Designing a minibinder against arsenate reductase

The target is arsenate reductase from a Spirochaetales bacterium, possibly a single domain of it: MKTMTVQLFVRKADRESQKAERWLKERRKDFARIDVDVQPPSPAELESVVRYFHGDWNSLFDTTGKSWKNGGFSWKVFDPKSELLAHPELLKLPILRSSHQVLLGFDAGKYEKFFLDL

The starting binder has 69 residues: QEELLEEYEEFLIKNPDAQKYFPDGVQYFRDYLAYPWDGDDDDDEEKEELKQKAIEAYLEYKRYLAEQQ

In silico complex, binder last:
């Protein structure tokens, strides 16, 4: 029998992370909460996530945030993997993952499907 | 050994602050979970090393807690 660990990567002050946490708790879903400001994702963890997005590291950025805009990323050359590892505040959150699924951002419909497909 | 990993998972679910007080041990387990899942798990030395480091860290933490009583 396989145990399917569910993880939720969050930032405490992030509105979308708060929505996701509330959604999970209201439905009594078990998950390991990971505060990226306490212990950011490791290289192995980001590699695991990006595999679900065809290796496109650019898909992991929150391009709507202050950190993205203040960093000038729309007009400069950068290595997206290196930037995300050095600056986890640029990550799109929350990230909900299991051994075979990854969701970026909060969407109630996708969250419902995630737990049906566990 | 798998029972210990299930116990560790449950501990992390019930103790969301563990990463503040136990960061290295929590990270070994997180890296184990992030390791690619495929049919070669039994022969993968790197994945096995991560699993053993995670288990050892968890057992050490449990011994520490027991000593604080």
């Amino acid at each position: 029998m396989k145990t399917m660990t569910v993880q939720l990567f969050v930032r405490k002050a992030d509105r979308e992370s708060q929505k996701a946490e509330r959604w999970l708790k209201e439905r009594r879903k078990d998950f390991a909460r990971i505060d990226v400001d306490v212990q950011p994702p490791s290289p192995a963890e980001l590699e695991s996530v990006v595999r679900y997005f065809h290796g496109d590291w650019n898909s992991l950025f929150d391009t709507t945030g202050k950190s993205w805009k203040n960093g000038g990323f729309s007009w400069k050359v950068f290595d997206p993997k290196s930037e995300l590892l050095a600056h986890p505040e640029l990550l799109k959150l929350p990230i909900l993952r299991s051994s075979h699924q990854v969701l970026l951002g909060f969407d109630a419909g996708k969250y419902e499907k995630f737990f049906l497909d566990l | 050994q798998e029972e210990l990993l299930e116990e560790y998972e449950e501990f992390l679910i019930k103790n969301p602050d563990a990463q503040k007080y136990f960061p290295d041990g929590v990270q070994y387990f997180r890296d184990y979970l992030a390791y690619p899942w495929d049919g070669d798990d039994d022969d993968d030395e790197e994945k096995e090393e991560l699993k053993q480091k995670a288990i050892e860290a968890y057992l050490e933490y449990k011994r520490y807690l027991a000593e604080q009583q």

Every structure and every effect on binding described here is a computational prediction, and none has been measured.

1. Mutating binder proline 36 to glutamate, in the third helix, raises predicted affinity. The proline rests against target Arg51, whereas the glutamate makes no lasting contact with the target. Elsewhere, binder Gln19 and Pro23 settle against target Gln39 and binder Ala34 against target Ala44, while binder Gln27 loses its hydrogen bond to Gln39. Proline cannot donate a backbone hydrogen bond, so replacing it may let the helix sit more comfortably. This mutant becomes the baseline.

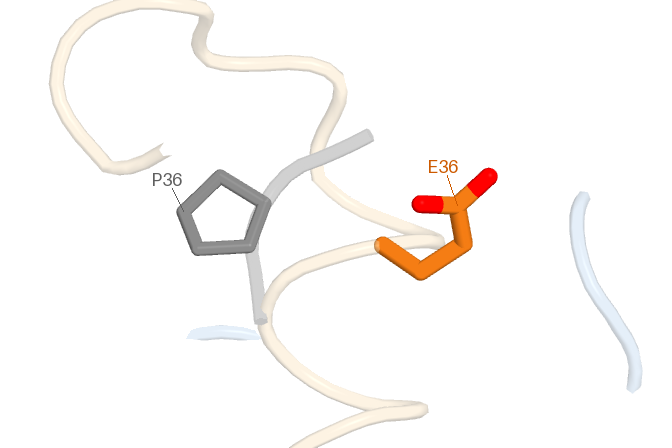
Proline 36 to glutamate, with the old binder laid onto the new pose and no target residue near enough to draw; close-ups show the old side chain in gray, the new in orange and target residues in blue. The close-ups each come from a single predicted structure, whose polar contacts are dashed; the text counts only contacts that most of the models share.

2. Binder glutamine 19 to arginine, in the second helix, together with alanine 34 to lysine, in the third, ranks far lower. In the baseline, Gln19 hydrogen-bonds to the backbone of target Asp35 and lies along Asp35, Val38 and Gln39, while Ala34 fits against target Ala44 and Glu45. The mutant cannot be placed reliably on the target, so its contacts are unknown. Long, charged side chains may crowd these sites, but either mutation could be responsible. Neither is kept.

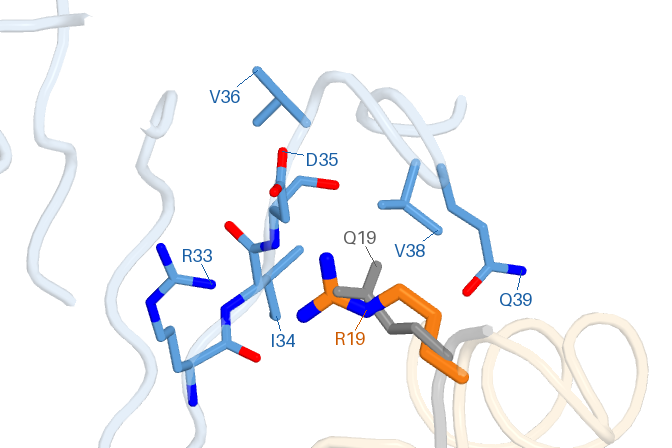
Glutamine 19 to arginine, with the mutant laid onto the earlier pose, beside target Asp35, Val38 and Gln39.

3. Changing binder glutamate 10 to aspartate, in the first helix, and alanine 34 to isoleucine leaves predicted affinity about the same. Neither acid at position 10 engages the target. Ile34 keeps the contacts with target Ala44 and Glu45 and also reaches Ser48, so there appears to be room for a larger nonpolar group. Binder contacts around target Gln39 reshuffle, and binder Tyr35 comes away from Ala44, perhaps offsetting any gain. The baseline stands.

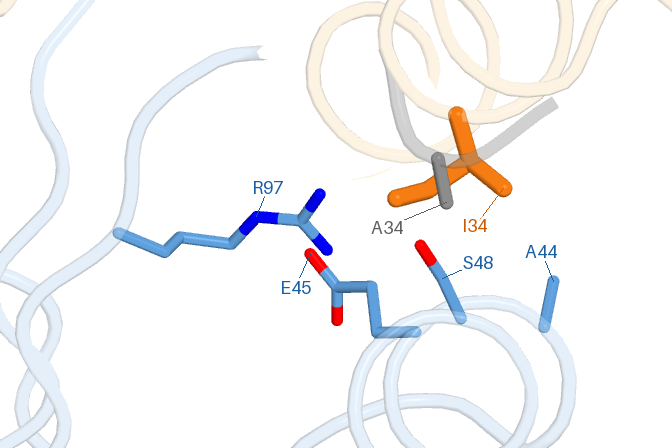
Alanine 34 to isoleucine, with target Ala44, Glu45, Ser48 and Arg97.

4. Binder aspartate 38 to leucine, in the third helix, is favored by the calculation. The aspartate forms a hydrogen bond with target Ser48 and a salt bridge with target Arg51. Leucine gives these up, but lies against target Glu47, Ser48 and Arg51, and its backbone hydrogen-bonds to Arg51. Binder Gln19 also loses touch with target Gln39. Charged residues have nonpolar carbon stems, and covering those of Glu47 and Arg51 may be worth more than a salt bridge that competes with water. Leu38 is carried forward.

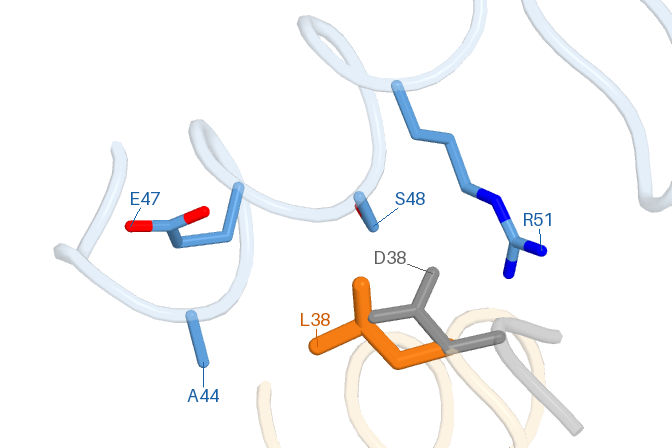
Aspartate 38 to leucine, with target Ala44, Glu47, Ser48 and Arg51.

5. With binder glutamine 1 to methionine, at the N-terminus, and tryptophan 37 to aspartate, in the third helix, predicted affinity falls. Position 1 stays clear of the target in both designs. Trp37 spreads across target Thr5, Gln7, Arg97, Ser98 and Ser99, and its backbone hydrogen-bonds to target Arg51. Asp37 trades all this for a hydrogen bond and contact with target Tyr52 and a salt bridge with Arg97, while binder Glu9 and Leu33 gain contacts with Thr5. Losing the broad ring is a plausible cost, though this pair cannot establish it. Both mutations are dropped.

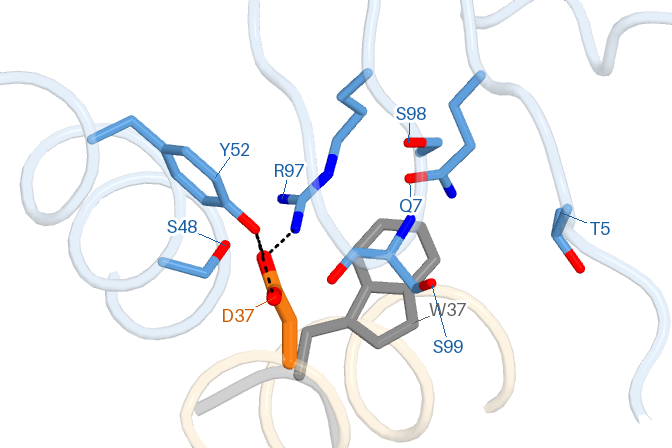
Tryptophan 37 to aspartate, with target Thr5, Gln7, Tyr52, Arg97, Ser98 and Ser99.

6. Binder tryptophan 37 to aspartate, now paired with aspartate 43 to asparagine in a loop, ranks level with the baseline. Position 43 has no regular target partner before or after. Asp37 again reaches target Tyr52 and Arg97, but this time keeps the backbone hydrogen bond to target Arg51. That bond, or the different accompanying mutation, may account for the difference from mutant 5. Polar contacts can apparently stand in for the ring in some settings, but they offer no advantage, and Trp37 stays.

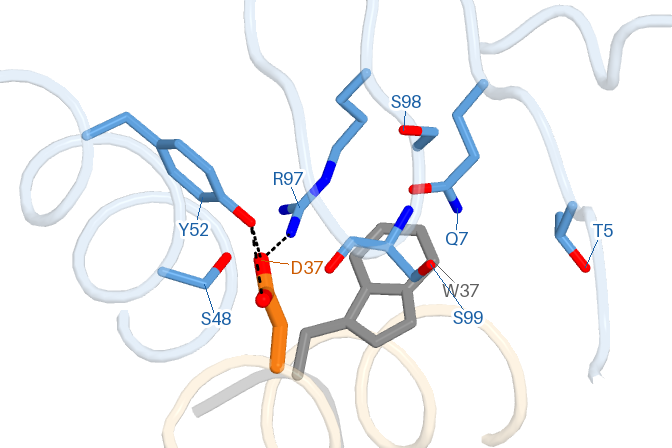
Tryptophan 37 to aspartate in mutant 6, with target Thr5, Gln7, Tyr52 and Arg97.

7. The mutant with binder leucine 5 to isoleucine, in the first helix, and phenylalanine 22 to leucine, in a loop, is expected to be a stronger binder. Neither position makes a persistent target contact in either design. However, binder Gln19 now touches and hydrogen-bonds to target Gln39 and binder Lys20 meets target Val38, while binder Pro23 loses its close fit against Gln39. Altered packing within the binder may reposition its second helix, though the credit cannot be divided between the mutations. Both enter the baseline.

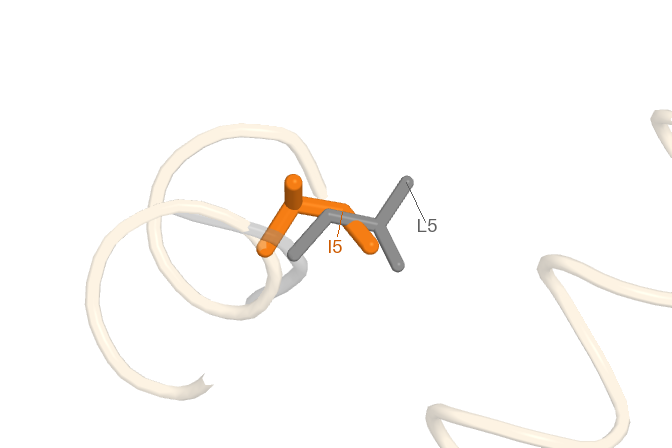
Leucine 5 to isoleucine, with no target residue near enough to draw.

8. Binder glutamate 10 to lysine makes no appreciable difference to predicted affinity. Neither side chain engages the target, and the other contacts hold. Along with the aspartate in mutant 3, this suggests that the position tolerates either charge. Glu10 is retained.

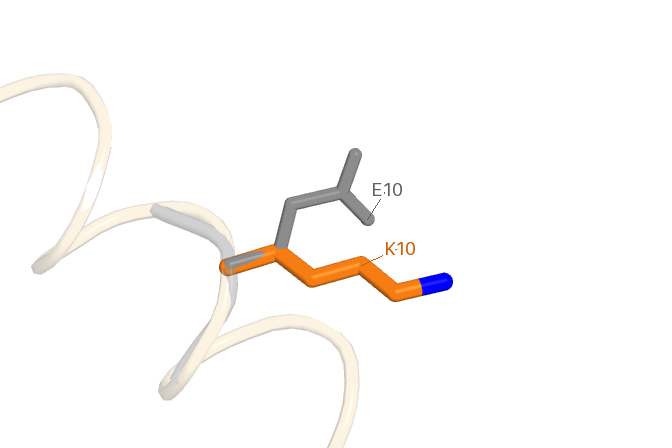
Glutamate 10 to lysine, with no target residue within drawing range.

9. Binder aspartate 31 to alanine and leucine 38 to glycine, both in the third helix, are together strongly disfavored by the calculation. Ala31 loses the hydrogen bond to target Ser42, although it also removes a negative charge near target Glu45. Gly38 keeps the backbone hydrogen bond to target Arg51 but has no side chain to cover Glu47 and Ser48. Binder Lys20 also leaves target Val38. Glycine tends to loosen helices, and its harm would fit the benefit of leucine in mutant 4, but Ala31 may contribute too. The baseline is unchanged.

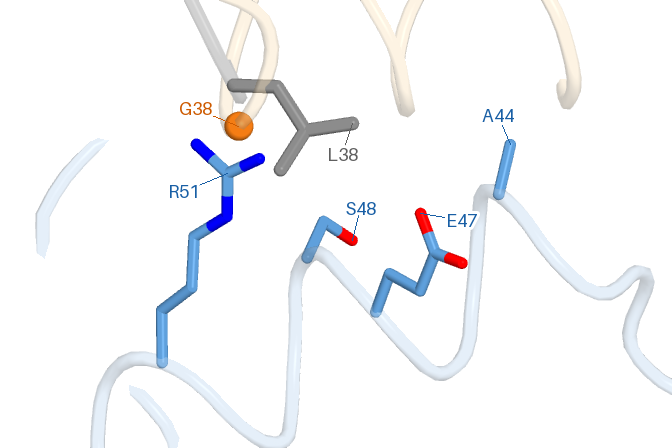
Leucine 38 to glycine, with target Ala44, Glu47, Ser48 and Arg51.

10. Predicted affinity rises when binder tyrosine 8 to phenylalanine, in the first helix, is combined with glutamate 46 to lysine, in the fourth. Both positions stay off the target, and the contact gained is between binder Ile13 and target Ala32. Removing a hydroxyl might adjust the first helix, and the lysine might ease repulsion within this very acidic binder, but the contacts do not really explain the result. The pair is carried forward.

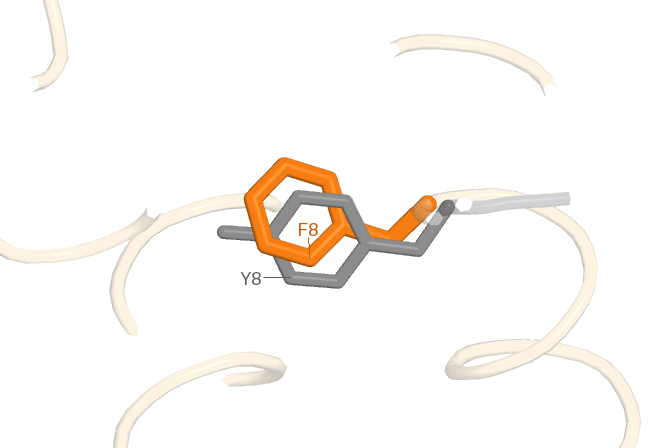
Tyrosine 8 to phenylalanine, with no target residue close enough to show.

11. Binder tyrosine 35 to asparagine with tryptophan 37 to phenylalanine, both in the third helix, ranks about the same as the baseline. Tyr35 leans on target Ala44, which Asn35 only grazes. Phe37 keeps the contacts with target Arg97, Ser98 and Ser99 and the backbone hydrogen bond to Arg51, but no longer reaches Thr5 or Gln7. A smaller ring seems sufficient here, and the tyrosine's contact appears dispensable. Neither mutation is adopted.

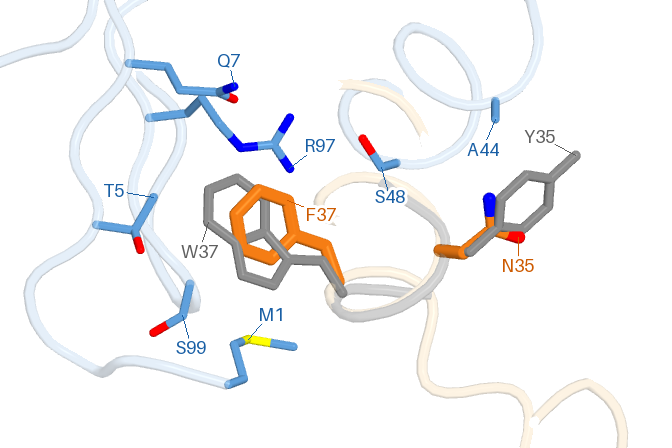
Tryptophan 37 to phenylalanine and tyrosine 35 to asparagine, with target Thr5, Gln7, Ala44, Arg97 and Ser99.

12. With binder proline 23 to aspartate, at the start of the third helix, the design is expected to be a much weaker binder. Asp23 keeps the proline's backbone hydrogen bond to target Gln39 and even adds a side-chain bond to it. Yet binder Gln19 no longer lies against target Ile34, Asp35 and Val38. The rigid proline probably shapes the turn that presents the second helix to the target, a role that an added hydrogen bond does not replace. Pro23 stays.

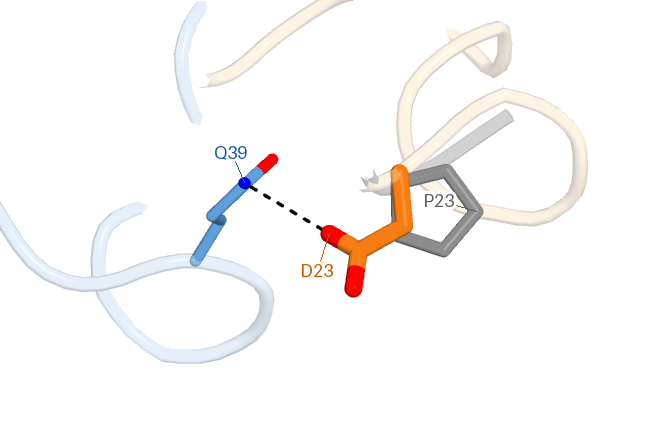
Proline 23 to aspartate, beside target Gln39.

13. Predicted affinity holds steady with binder glutamate 9 to glutamine, in the first helix. Both side chains touch target Thr5 and hydrogen-bond to it. A threonine hydroxyl can pair with an amide as well as a carboxylate, so the charge seems unnecessary. The baseline keeps Glu9.

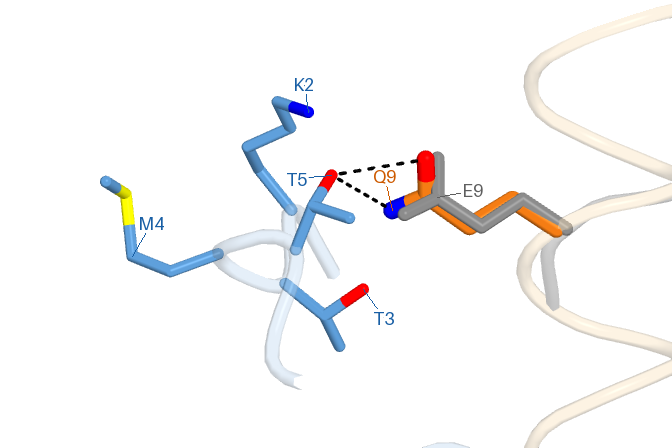
Glutamate 9 to glutamine, with target Lys2, Thr3, Met4 and Thr5.

14. Binder isoleucine 13 to glutamate, in the first helix, plus alanine 34 to arginine sends predicted affinity sharply down. In the baseline, Ile13 covers target Asp30, Phe31 and Ala32, and Ala34 sits against target Ala44 and Glu45. No trustworthy arrangement of the complex emerges for the mutant. Glutamate would bring a charge onto a partly nonpolar patch beside Asp30, while arginine repeats the long, positive side chain tried at position 34 in mutant 2. Either could be at fault, and both are discarded.

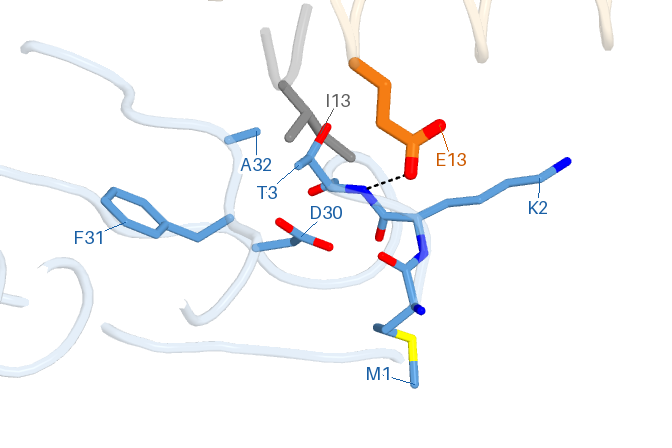
Isoleucine 13 to glutamate, with target Asp30, Phe31 and Ala32.

15. The calculation heavily disfavors binder proline 16 to asparagine, in the second helix, combined with arginine 30 to glycine, in the third. Asn16 keeps the contact with target Arg33, and also touches target Phe31 and hydrogen-bonds to its backbone. Arg30 lies against target Ile34 and Glu45, forms a salt bridge with Glu45 and hydrogen-bonds to the backbone of Gln39 and Pro40, whereas Gly30 merely skims Gln7 and Glu45. Binder Ile13 and Lys20 lose contacts as well. Removing the arginine is the likelier cause, although the proline's rigidity may also matter. The baseline remains.

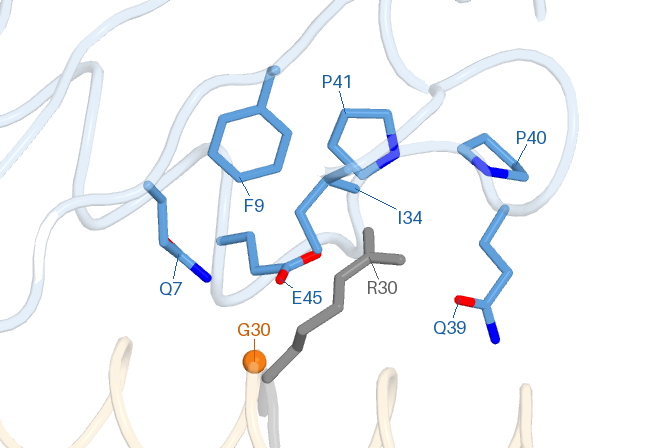
Arginine 30 to glycine, with target Gln7, Ile34, Gln39, Pro40 and Glu45.

16. Binder glutamate 9 to alanine has a neutral effect on the ranking. Alanine cannot make the hydrogen bond to target Thr5 and scarcely reaches that residue. Taken with mutant 13, this suggests that the bond itself contributes little, perhaps because water can replace it. Glu9 is left in place.

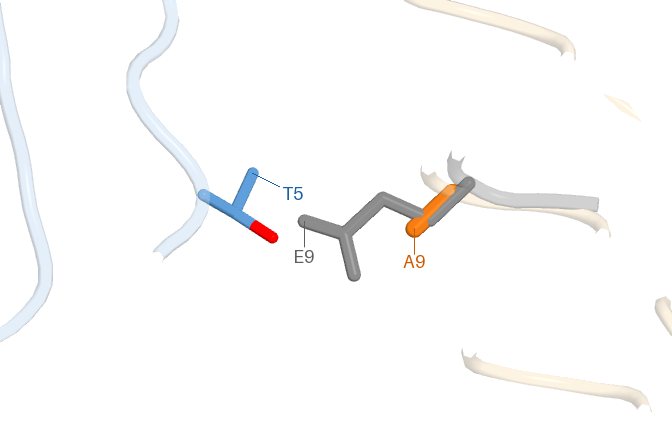
Glutamate 9 to alanine, beside target Thr5.

17. Binder glutamine 27 to lysine, in the third helix, leaves predicted affinity essentially unchanged. In this baseline, Gln27 only brushes target Gln39, Pro40, Ser42 and Glu45, and Lys27 only brushes Gln39. The lysine forms no salt bridge with Glu45, which may be why its charge brings no benefit. The mutation is not kept.

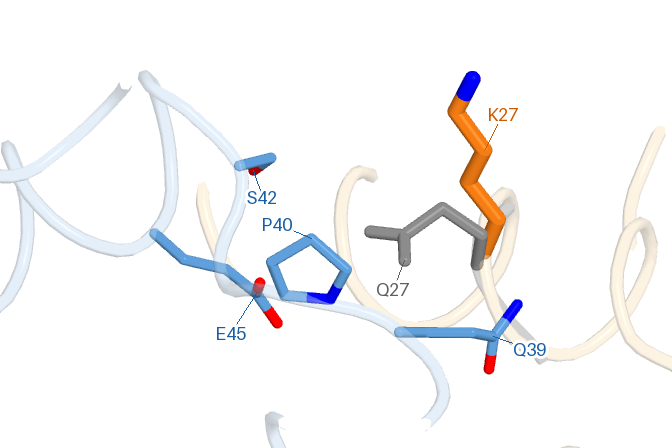
Glutamine 27 to lysine, with target Gln39, Pro40, Ser42 and Glu45.

The best design overall is mutant 10, which ranks far higher than the start and has a confidently predicted interface. It carries Ile5, Phe8, Leu22, Glu36, Leu38 and Lys46, and its sequence is: QEELIEEFEEFLIKNPDAQKYLPDGVQYFRDYLAYEWLGDDDDDEKKEELKQKAIEAYLEYKRYLAEQQ

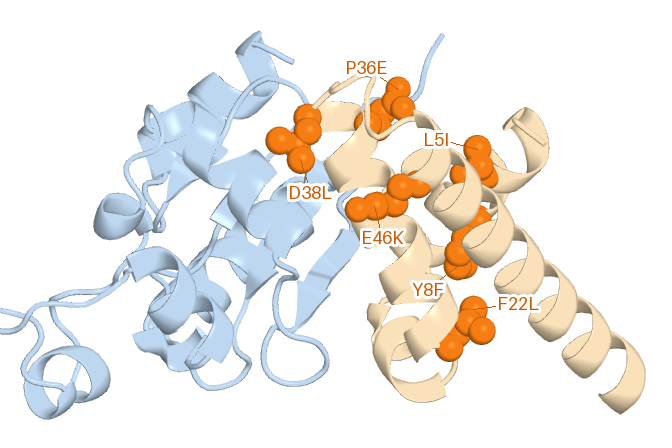
The whole final complex, with the target in pale blue, the binder in pale orange and side chains that differ from the start as orange spheres.

The predictions favor a binder whose third helix carries much of the interface. The clearest preferences, each isolated by a single mutation, are a nonpolar leucine at binder position 38 against target Glu47, Ser48 and Arg51, glutamate over proline at 36, and proline over aspartate at 23 beside target Gln39. Paired mutations suggest, less firmly, keeping binder Arg30 to join target Glu45 and the Gln39–Pro40 backbone, Asp31 near target Ser42, Gln19 along target Ile34 to Gln39, and a hydrophobic Ile13 over target Phe31 and Ala32. Position 34, facing target Ala44 and Glu45, accepts alanine or isoleucine. At 37, either tryptophan or phenylalanine suits the patch around target Arg97, while aspartate gives mixed results.

The calculation is fairly indifferent to the changes tried at binder positions 9, 10, 27 and 35, but it can reward changes away from the contact surface that may help seat the helices. It argues against combinations that put glycine at 30 or 38, a long positive side chain at 34, or a charge at 13 or 19, and against gaining a polar bond at the expense of close packing.